# Tuning a minibinder against archaeal ribonuclease P protein component 2

Target, archaeal ribonuclease P protein component 2: MMKPILPSLKEKKRYVVFEVKSKNKIKFDSVKSEIFSVTNKMLGEFETSKAGLMFLDDWSGQRGILRVNHTYMDKLKASLLFVKDINKYDVIIQSRGVSGILKKARNKFLYN

Starting minibinder, 63 residues: QNEEEEEELLERLKERLDELKRIPGLPRKELRVAEKFFRALVAAFLRREARARRRRDDDDDDD

A model of the two together, with the target as the first chain:
């Protein structure tokens, strides 16, 4: 069976827990839209697609989780810092922590 | 073309980077990565501008 061939091509994923710091609460949909917009402008659409950015449904305490290809993790973290505002509210979006294991990312950085 | 949009984007990224450097408590590692990334974007832009000017005359530096 050739199904195990995927492990030899396996794409390492990282779960980046990010926090949106602002004087106001920012809606998750607006955060997702703006992060994609800034990432697309900085990386271009092809590179952003290769990064495999996927927002998980987690949104708590102005923190969320992005899954990303490990080779794009630093570019993602940099792009988050370049988000200046969302719906005219000033923000700082900062990585709180990274893990290759989703449960660990949730326990260590999202709920803590 | 979107050259004007890209130059405007780079100007906004520079302003943001300068702001971030003035915020106490931000991780220095992430700021260095962000600055490196920004400089790479600027370098790529300048290379494209130089190639566009040469293409109006000649372009043989793809090798």

The site on the target centred on a hydrophobic helical patch made of M42, L43, A78, L81 and F82. Around it lay the charged K41, D74, K75, K77 and K84, and a strand carrying I92, Q94 and S95. The binder met this surface with two helices and their connecting loop.

Every structure and binding outcome described here was predicted by computation, and none was measured. Each round applied one or two swaps to the parent sequence, meaning the best design up to that point.

## Round 1: E30Y

The E30Y variant was predicted to be a much weaker binder than the parent sequence. E30, on binder helix 2, had only grazed the target's K77, L81, Q94 and S95. Tyrosine rested against Q94 and S95 and hydrogen-bonded to the S95 backbone. These added contacts did not explain the loss, a reminder that more contact need not mean a better design. The swap was dropped.

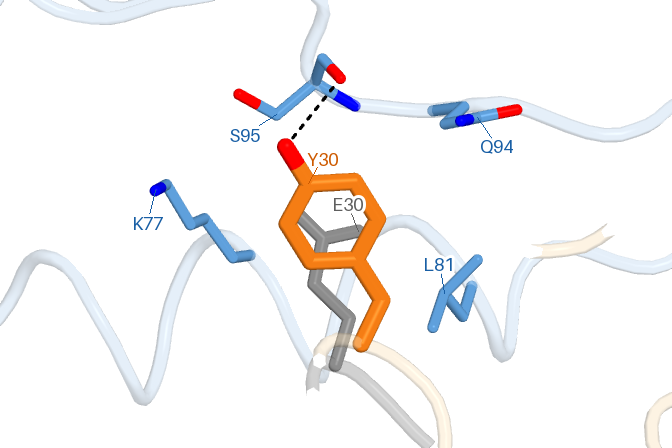
E30Y beside target K77, L81, Q94 and S95, with the old side chain in gray, the new one in orange and target residues in blue. Here and below, any dashes link polar atoms that lie close in one sampled model; the text follows the consensus of the predictions, so the two can differ.

## Round 2: F38A

For predicted binding, F38A was strongly detrimental. Both phenylalanine and alanine at this helix 2 position merely brushed target F82, so direct contact offered little explanation. The large ring may instead have supported the binder's own fold. F38 stayed.

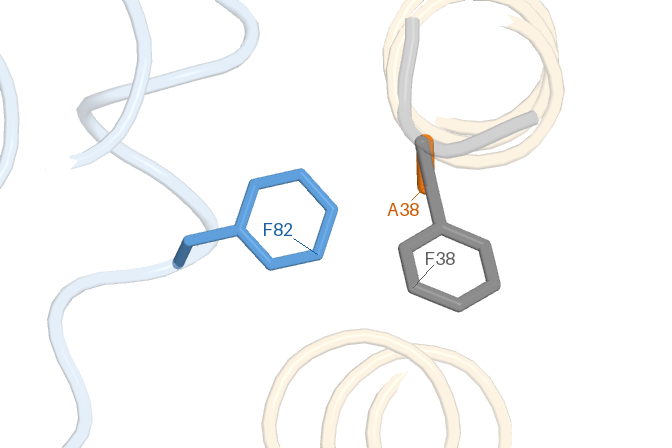
F38A near target F82.

## Round 3: R16M and E30L

Together, R16M and E30L seemed to diminish modelled affinity sharply. R16, on binder helix 1, had hydrogen-bonded to the target backbone at L81, V83 and V91 while lying against F82 and K84. The variant could not be placed reliably on the target. A methionine side chain cannot donate those hydrogen bonds, which made it a plausible cause, but leucine at binder position 30 may also have contributed. Neither swap was kept.

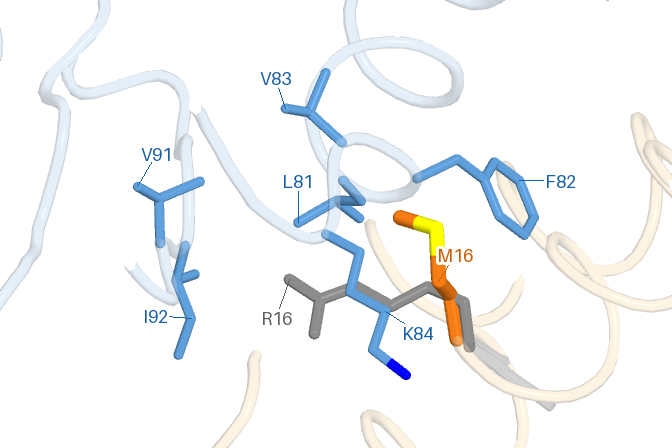
R16M overlaid on the parent's pose, with target L81, F82, V83, K84, V91 and I92.

## Round 4: E19F

When the binder took on E19F, its predicted engagement with the target was roughly preserved. E19, on helix 1, had formed a salt bridge with target K84, whereas phenylalanine found no lasting partner. The bridge probably contributed little, as is common for ion pairs exposed to water. With nothing gained, the parent sequence stood.

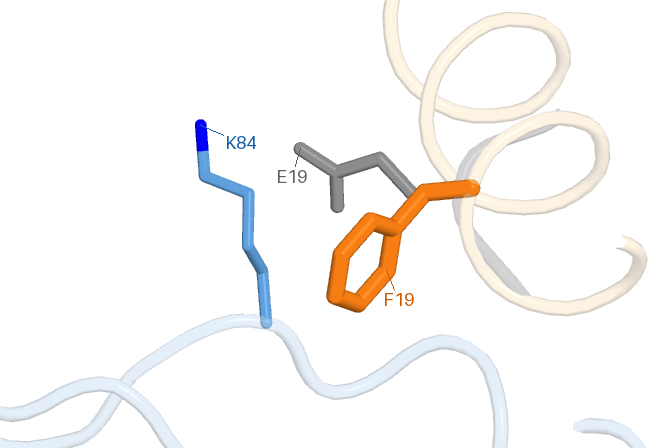
E19F near target K84.

## Round 5: E6R

With E6R in place, the target was predicted to be engaged better than by the parent sequence. E6, early in binder helix 1, had made no consistent contact, while arginine hydrogen-bonded to the backbone of target K41. Arginine is longer than glutamate and can donate to a backbone carbonyl, which may have helped in this parent. E6R was carried forward.

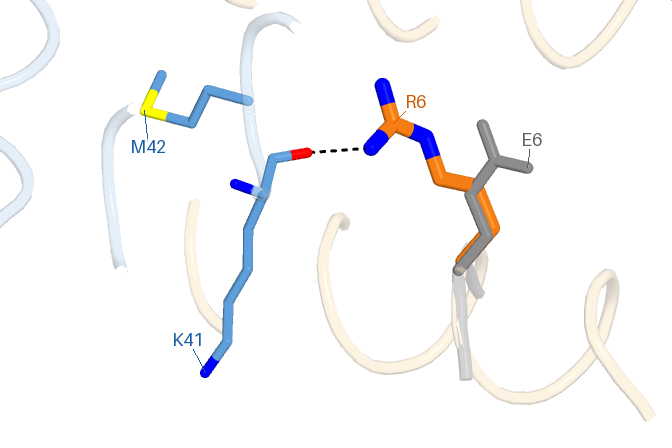
E6R beside target K41 and M42.

## Round 6: F37D

Set against the parent sequence, the F37D variant was computed to be a far weaker binder. F37, on helix 2, had nestled among the target's M42, L43, K75 and A78. With aspartate, no dependable binding arrangement emerged. Removing the ring and putting a charge against this largely nonpolar surface probably disrupted the centre of the interface. F37 was retained.

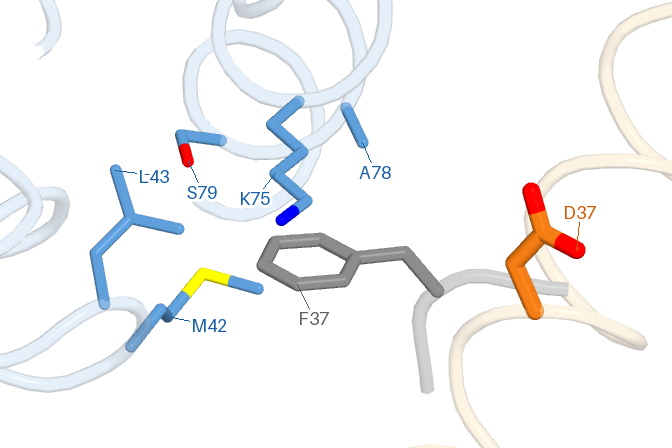
F37D overlaid on the parent's pose, with target M42, L43, K75, A78 and S79.

## Round 7: P27K and A34S

The pairing of P27K and A34S was highly detrimental to predicted binding. The binder's loop residue P27 had leaned on target Q94, and A34 on helix 2 had sat against target A78 and F82. The variant's placement was uncertain. Serine may have put a hydroxyl in a tight hydrophobic spot, or lysine may have altered the loop's shape or charge, but the effects could not be separated. Both swaps were discarded.

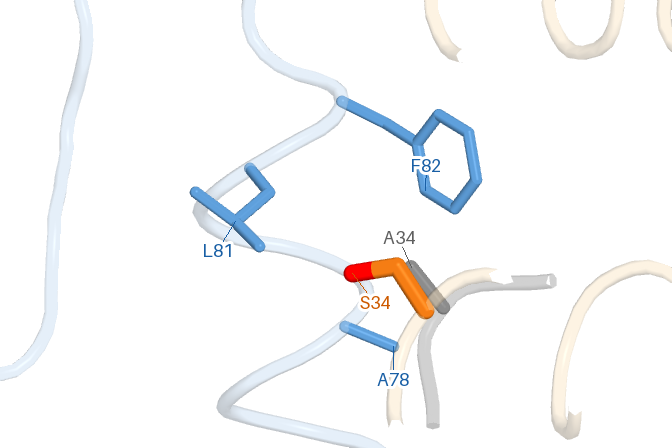
A34S facing target A78, L81 and F82.

## Round 8: E30V

E30V appeared to lower computed affinity greatly. Valine settled against target L81 and Q94, which glutamate had only skimmed, and contacts shifted elsewhere. Binder V33 moved from target D74 to A78, and binder F37 gained target F82 as binder L17 lost it. The hydrogen bond from binder R6 to target K41 also disappeared. The local gain may have come at the cost of the overall fit, and E30 remained.

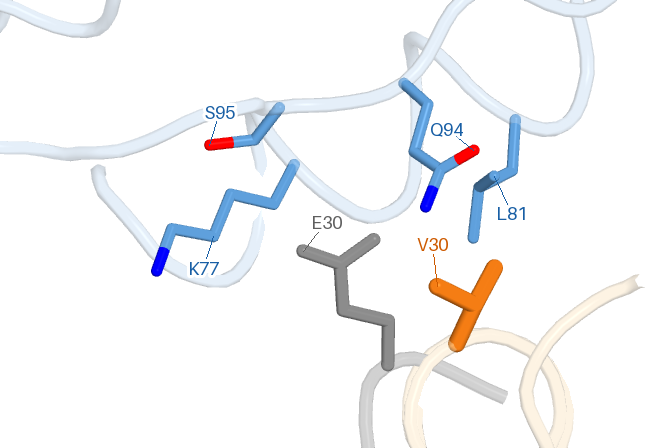
E30V among target K77, L81, Q94 and S95.

## Round 9: V33L

Once the binder took on V33L, its engagement with the target was expected to be enhanced. This helix 2 residue lay against target D74 both before and after, so no new partner accounted for the gain. Leucine reaches farther and suits a helix better than the beta-branched valine, and either property could have helped. V33L joined the parent sequence.

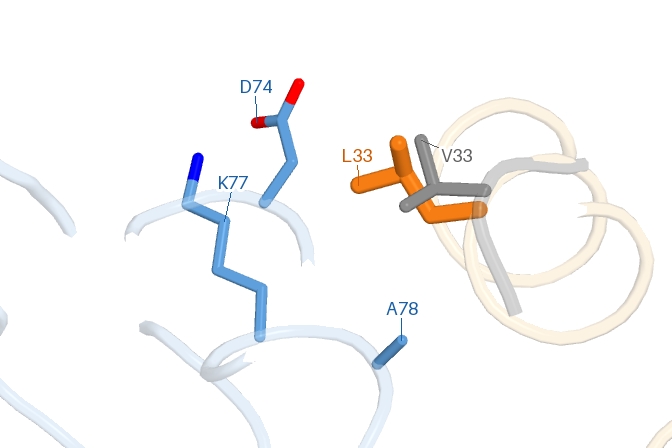
V33L beside target D74, K77 and A78.

## Round 10: A34I

With A34I in place, modelled engagement was far worse than with the parent sequence. The methyl group of binder A34 had rested on target F82, and the isoleucine variant had no well-defined position on the target. Because isoleucine is also hydrophobic, the likely problem was its bulk and branching in a closely packed spot. The swap was rejected.

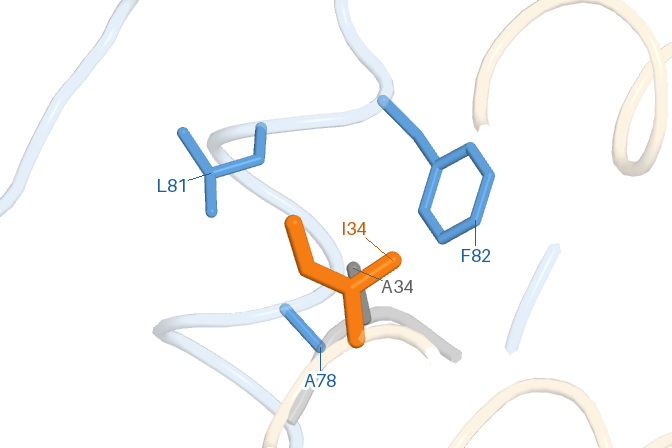
A34I facing target A78, L81 and F82.

## Round 11: A34Q

The A34Q variant was predicted to bind much more weakly than the parent sequence. Where alanine had fitted against target F82, glutamine gave no trustworthy model of the complex. Its flexibility evidently did not make up for its greater size and polar tip, which again suggested that there was little room here. A34 was kept.

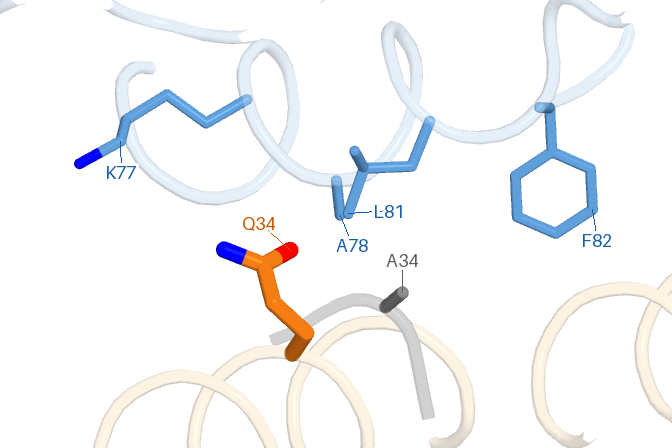
A34Q with target K77, A78, L81 and F82.

## Round 12: L20V and A34W

For computed binding, L20V with A34W was severely detrimental. L20, on binder helix 1, had covered target L81, next to the target F82 met by binder A34. The variant's contacts could not be established. Crowding by tryptophan would fit the other results at position 34, although the shorter valine may also have weakened packing on L81. Neither swap went forward.

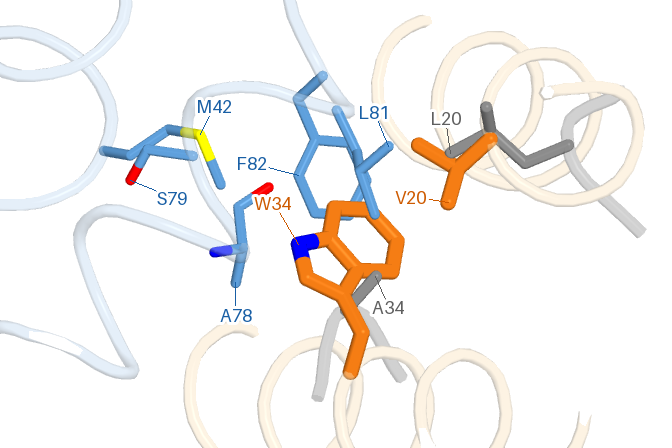
A34W and L20V overlaid on the parent's pose, with target M42, A78, S79, L81 and F82.

## Round 13: L26E

L26E seemed to cut predicted affinity steeply. L26, in the binder's loop, had lightly touched target Q94, and glutamate made only glancing contact with I92 and Q94. Binder P27 and A34 gained contact with target Q94 and A78 respectively, but binder I23 came away from target I92. A charge in place of leucine may have unsettled the loop's hydrophobic packing. L26 stayed.

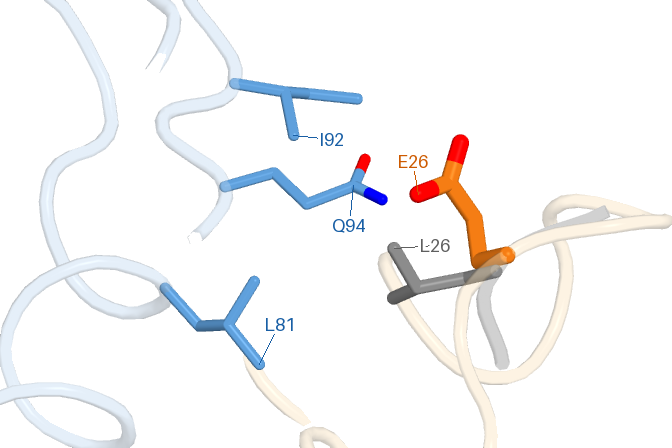
L26E near target L81, I92 and Q94.

## Round 14: P27D and A40E

When the binder took on P27D and A40E, its predicted engagement was enhanced. Loop position 27 only brushed target Q94, whether as proline or aspartate. On helix 2, A40 had lacked a stable partner, while glutamate formed a salt bridge with target K75. Binder E30 also came to rest against target K77. Added negative charge plausibly suited these lysines, though neither swap was tested alone. Both were carried forward.

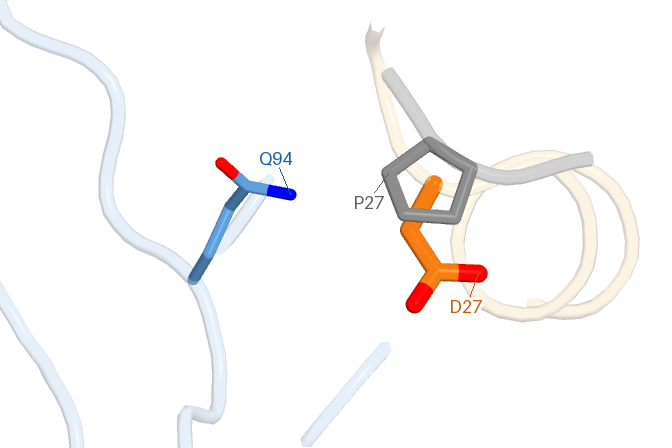
P27D near target Q94.

## Round 15: L26V and E30Y

With L26V and E30Y in place, the target was predicted to be engaged about as well as by the parent sequence. Binder position 26 shifted from target Q94 to L81. Tyrosine kept glutamate's contact with target K77, added L81 and S95, and hydrogen-bonded to S95. The binder's backbone at G25 and D27 also formed hydrogen bonds to target Q94.

E30Y alone had been very costly in round 1. The smaller valine may have made room for the ring, but the parent sequence had also changed since then. The pair was not adopted.

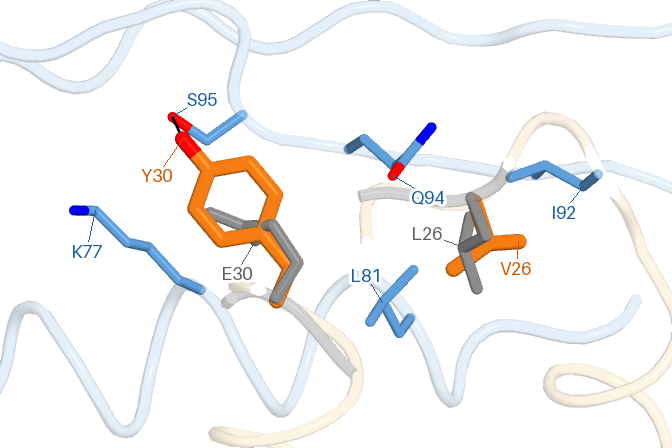
E30Y and L26V with target K77, L81, I92, Q94 and S95.

## Round 16: R54A

The R54A variant was modelled as a roughly equivalent binder to the parent sequence. Neither side chain, far along helix 2, held any contact with the target. Binder E30 lost its packing against target K77 at no evident cost, suggesting that this contact was minor. R54 was left in place.

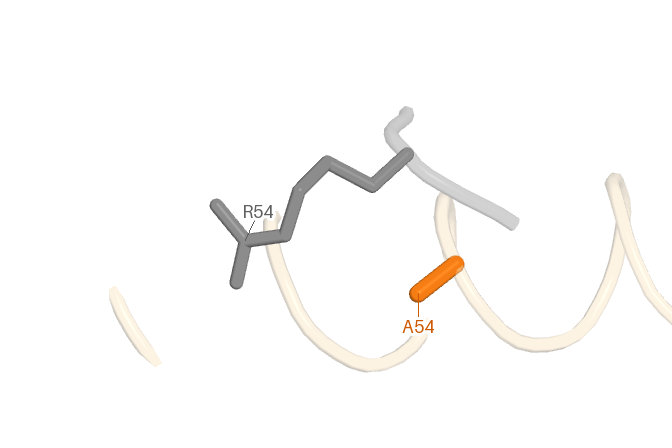
R54A, with no target residue close enough to be drawn.

## Round 17: R22K

For predicted binding, R22K was essentially neutral. At the end of binder helix 1, neither arginine nor lysine engaged the target consistently, and the swap conserved the positive charge. The parent sequence was unchanged.

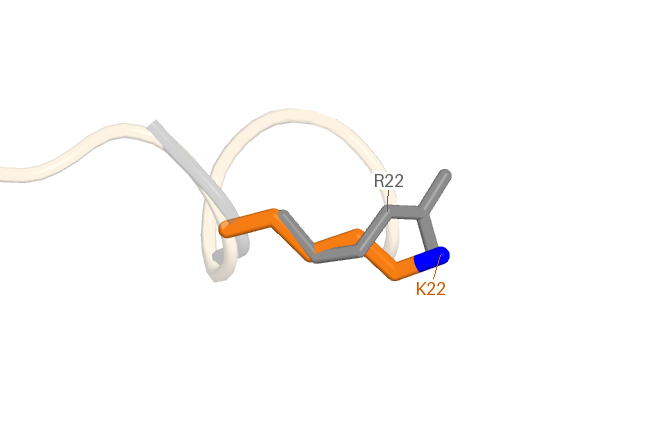
R22K, with no target residue near enough to appear.

## Round 18: R6E

R6E seemed to leave computed affinity about intact. By this stage binder R6 only grazed target K41, and glutamate made no persistent contact. This swap reversed round 5, so the arginine's earlier advantage apparently depended on the surrounding sequence and may have faded with its hydrogen bond. The reversal brought no gain either, and R6 stayed.

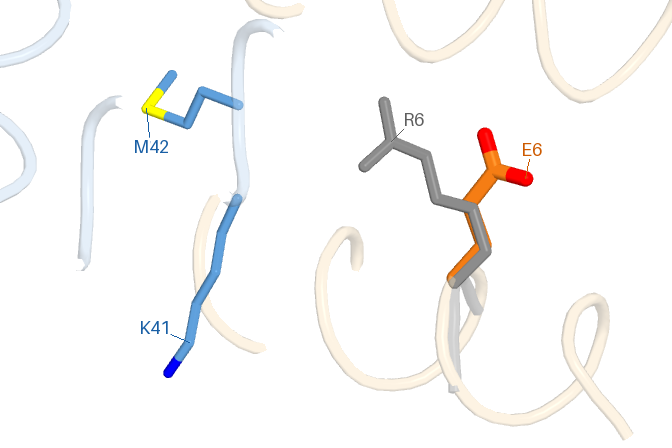
R6E beside target K41 and M42.

## The final design

The best design carried E6R, P27D, V33L and A40E. It was predicted to bind far better than the starting sequence, with a confidently modelled interface.

Final sequence: QNEEEREELLERLKERLDELKRIPGLDRKELRLAEKFFRELVAAFLRREARARRRRDDDDDDD

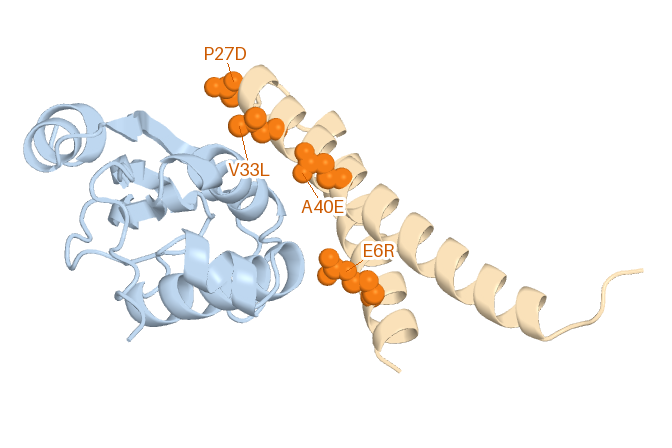
The whole final complex, with the target in pale blue, the binder in pale orange and side chains that differ from the start as orange spheres.

## What this target wants from a binder

The predictions favored hydrophobic cover for the target's central patch. Binder L13, L17, L20 and L41 lay over target M42, L81 and F82, alongside the large nonpolar ring of binder F37. Binder position 34 did best as alanine, tucked against target F82. Binder R16 supplied hydrogen bonds to the target backbone, although its contribution was never isolated.

At the rim, the predictions favored leucine at binder position 33, against target D74 and K77, and the acidic pair D27 and E40, with E40 reaching target K75. In the binder's loop, nonpolar I23 and L26 met target I92 and Q94. Binder positions 19, 22 and 54 tolerated the swaps tried, as did position 6 in the final design.

The predictions argued against enlarging binder A34, placing an acid at position 26 or 37, or stripping the ring from F38 despite its slight contact with the target. Position 30 was safest as glutamate, since tyrosine was tolerated only alongside L26V in a later parent sequence, and even there its extra contacts brought no predicted gain.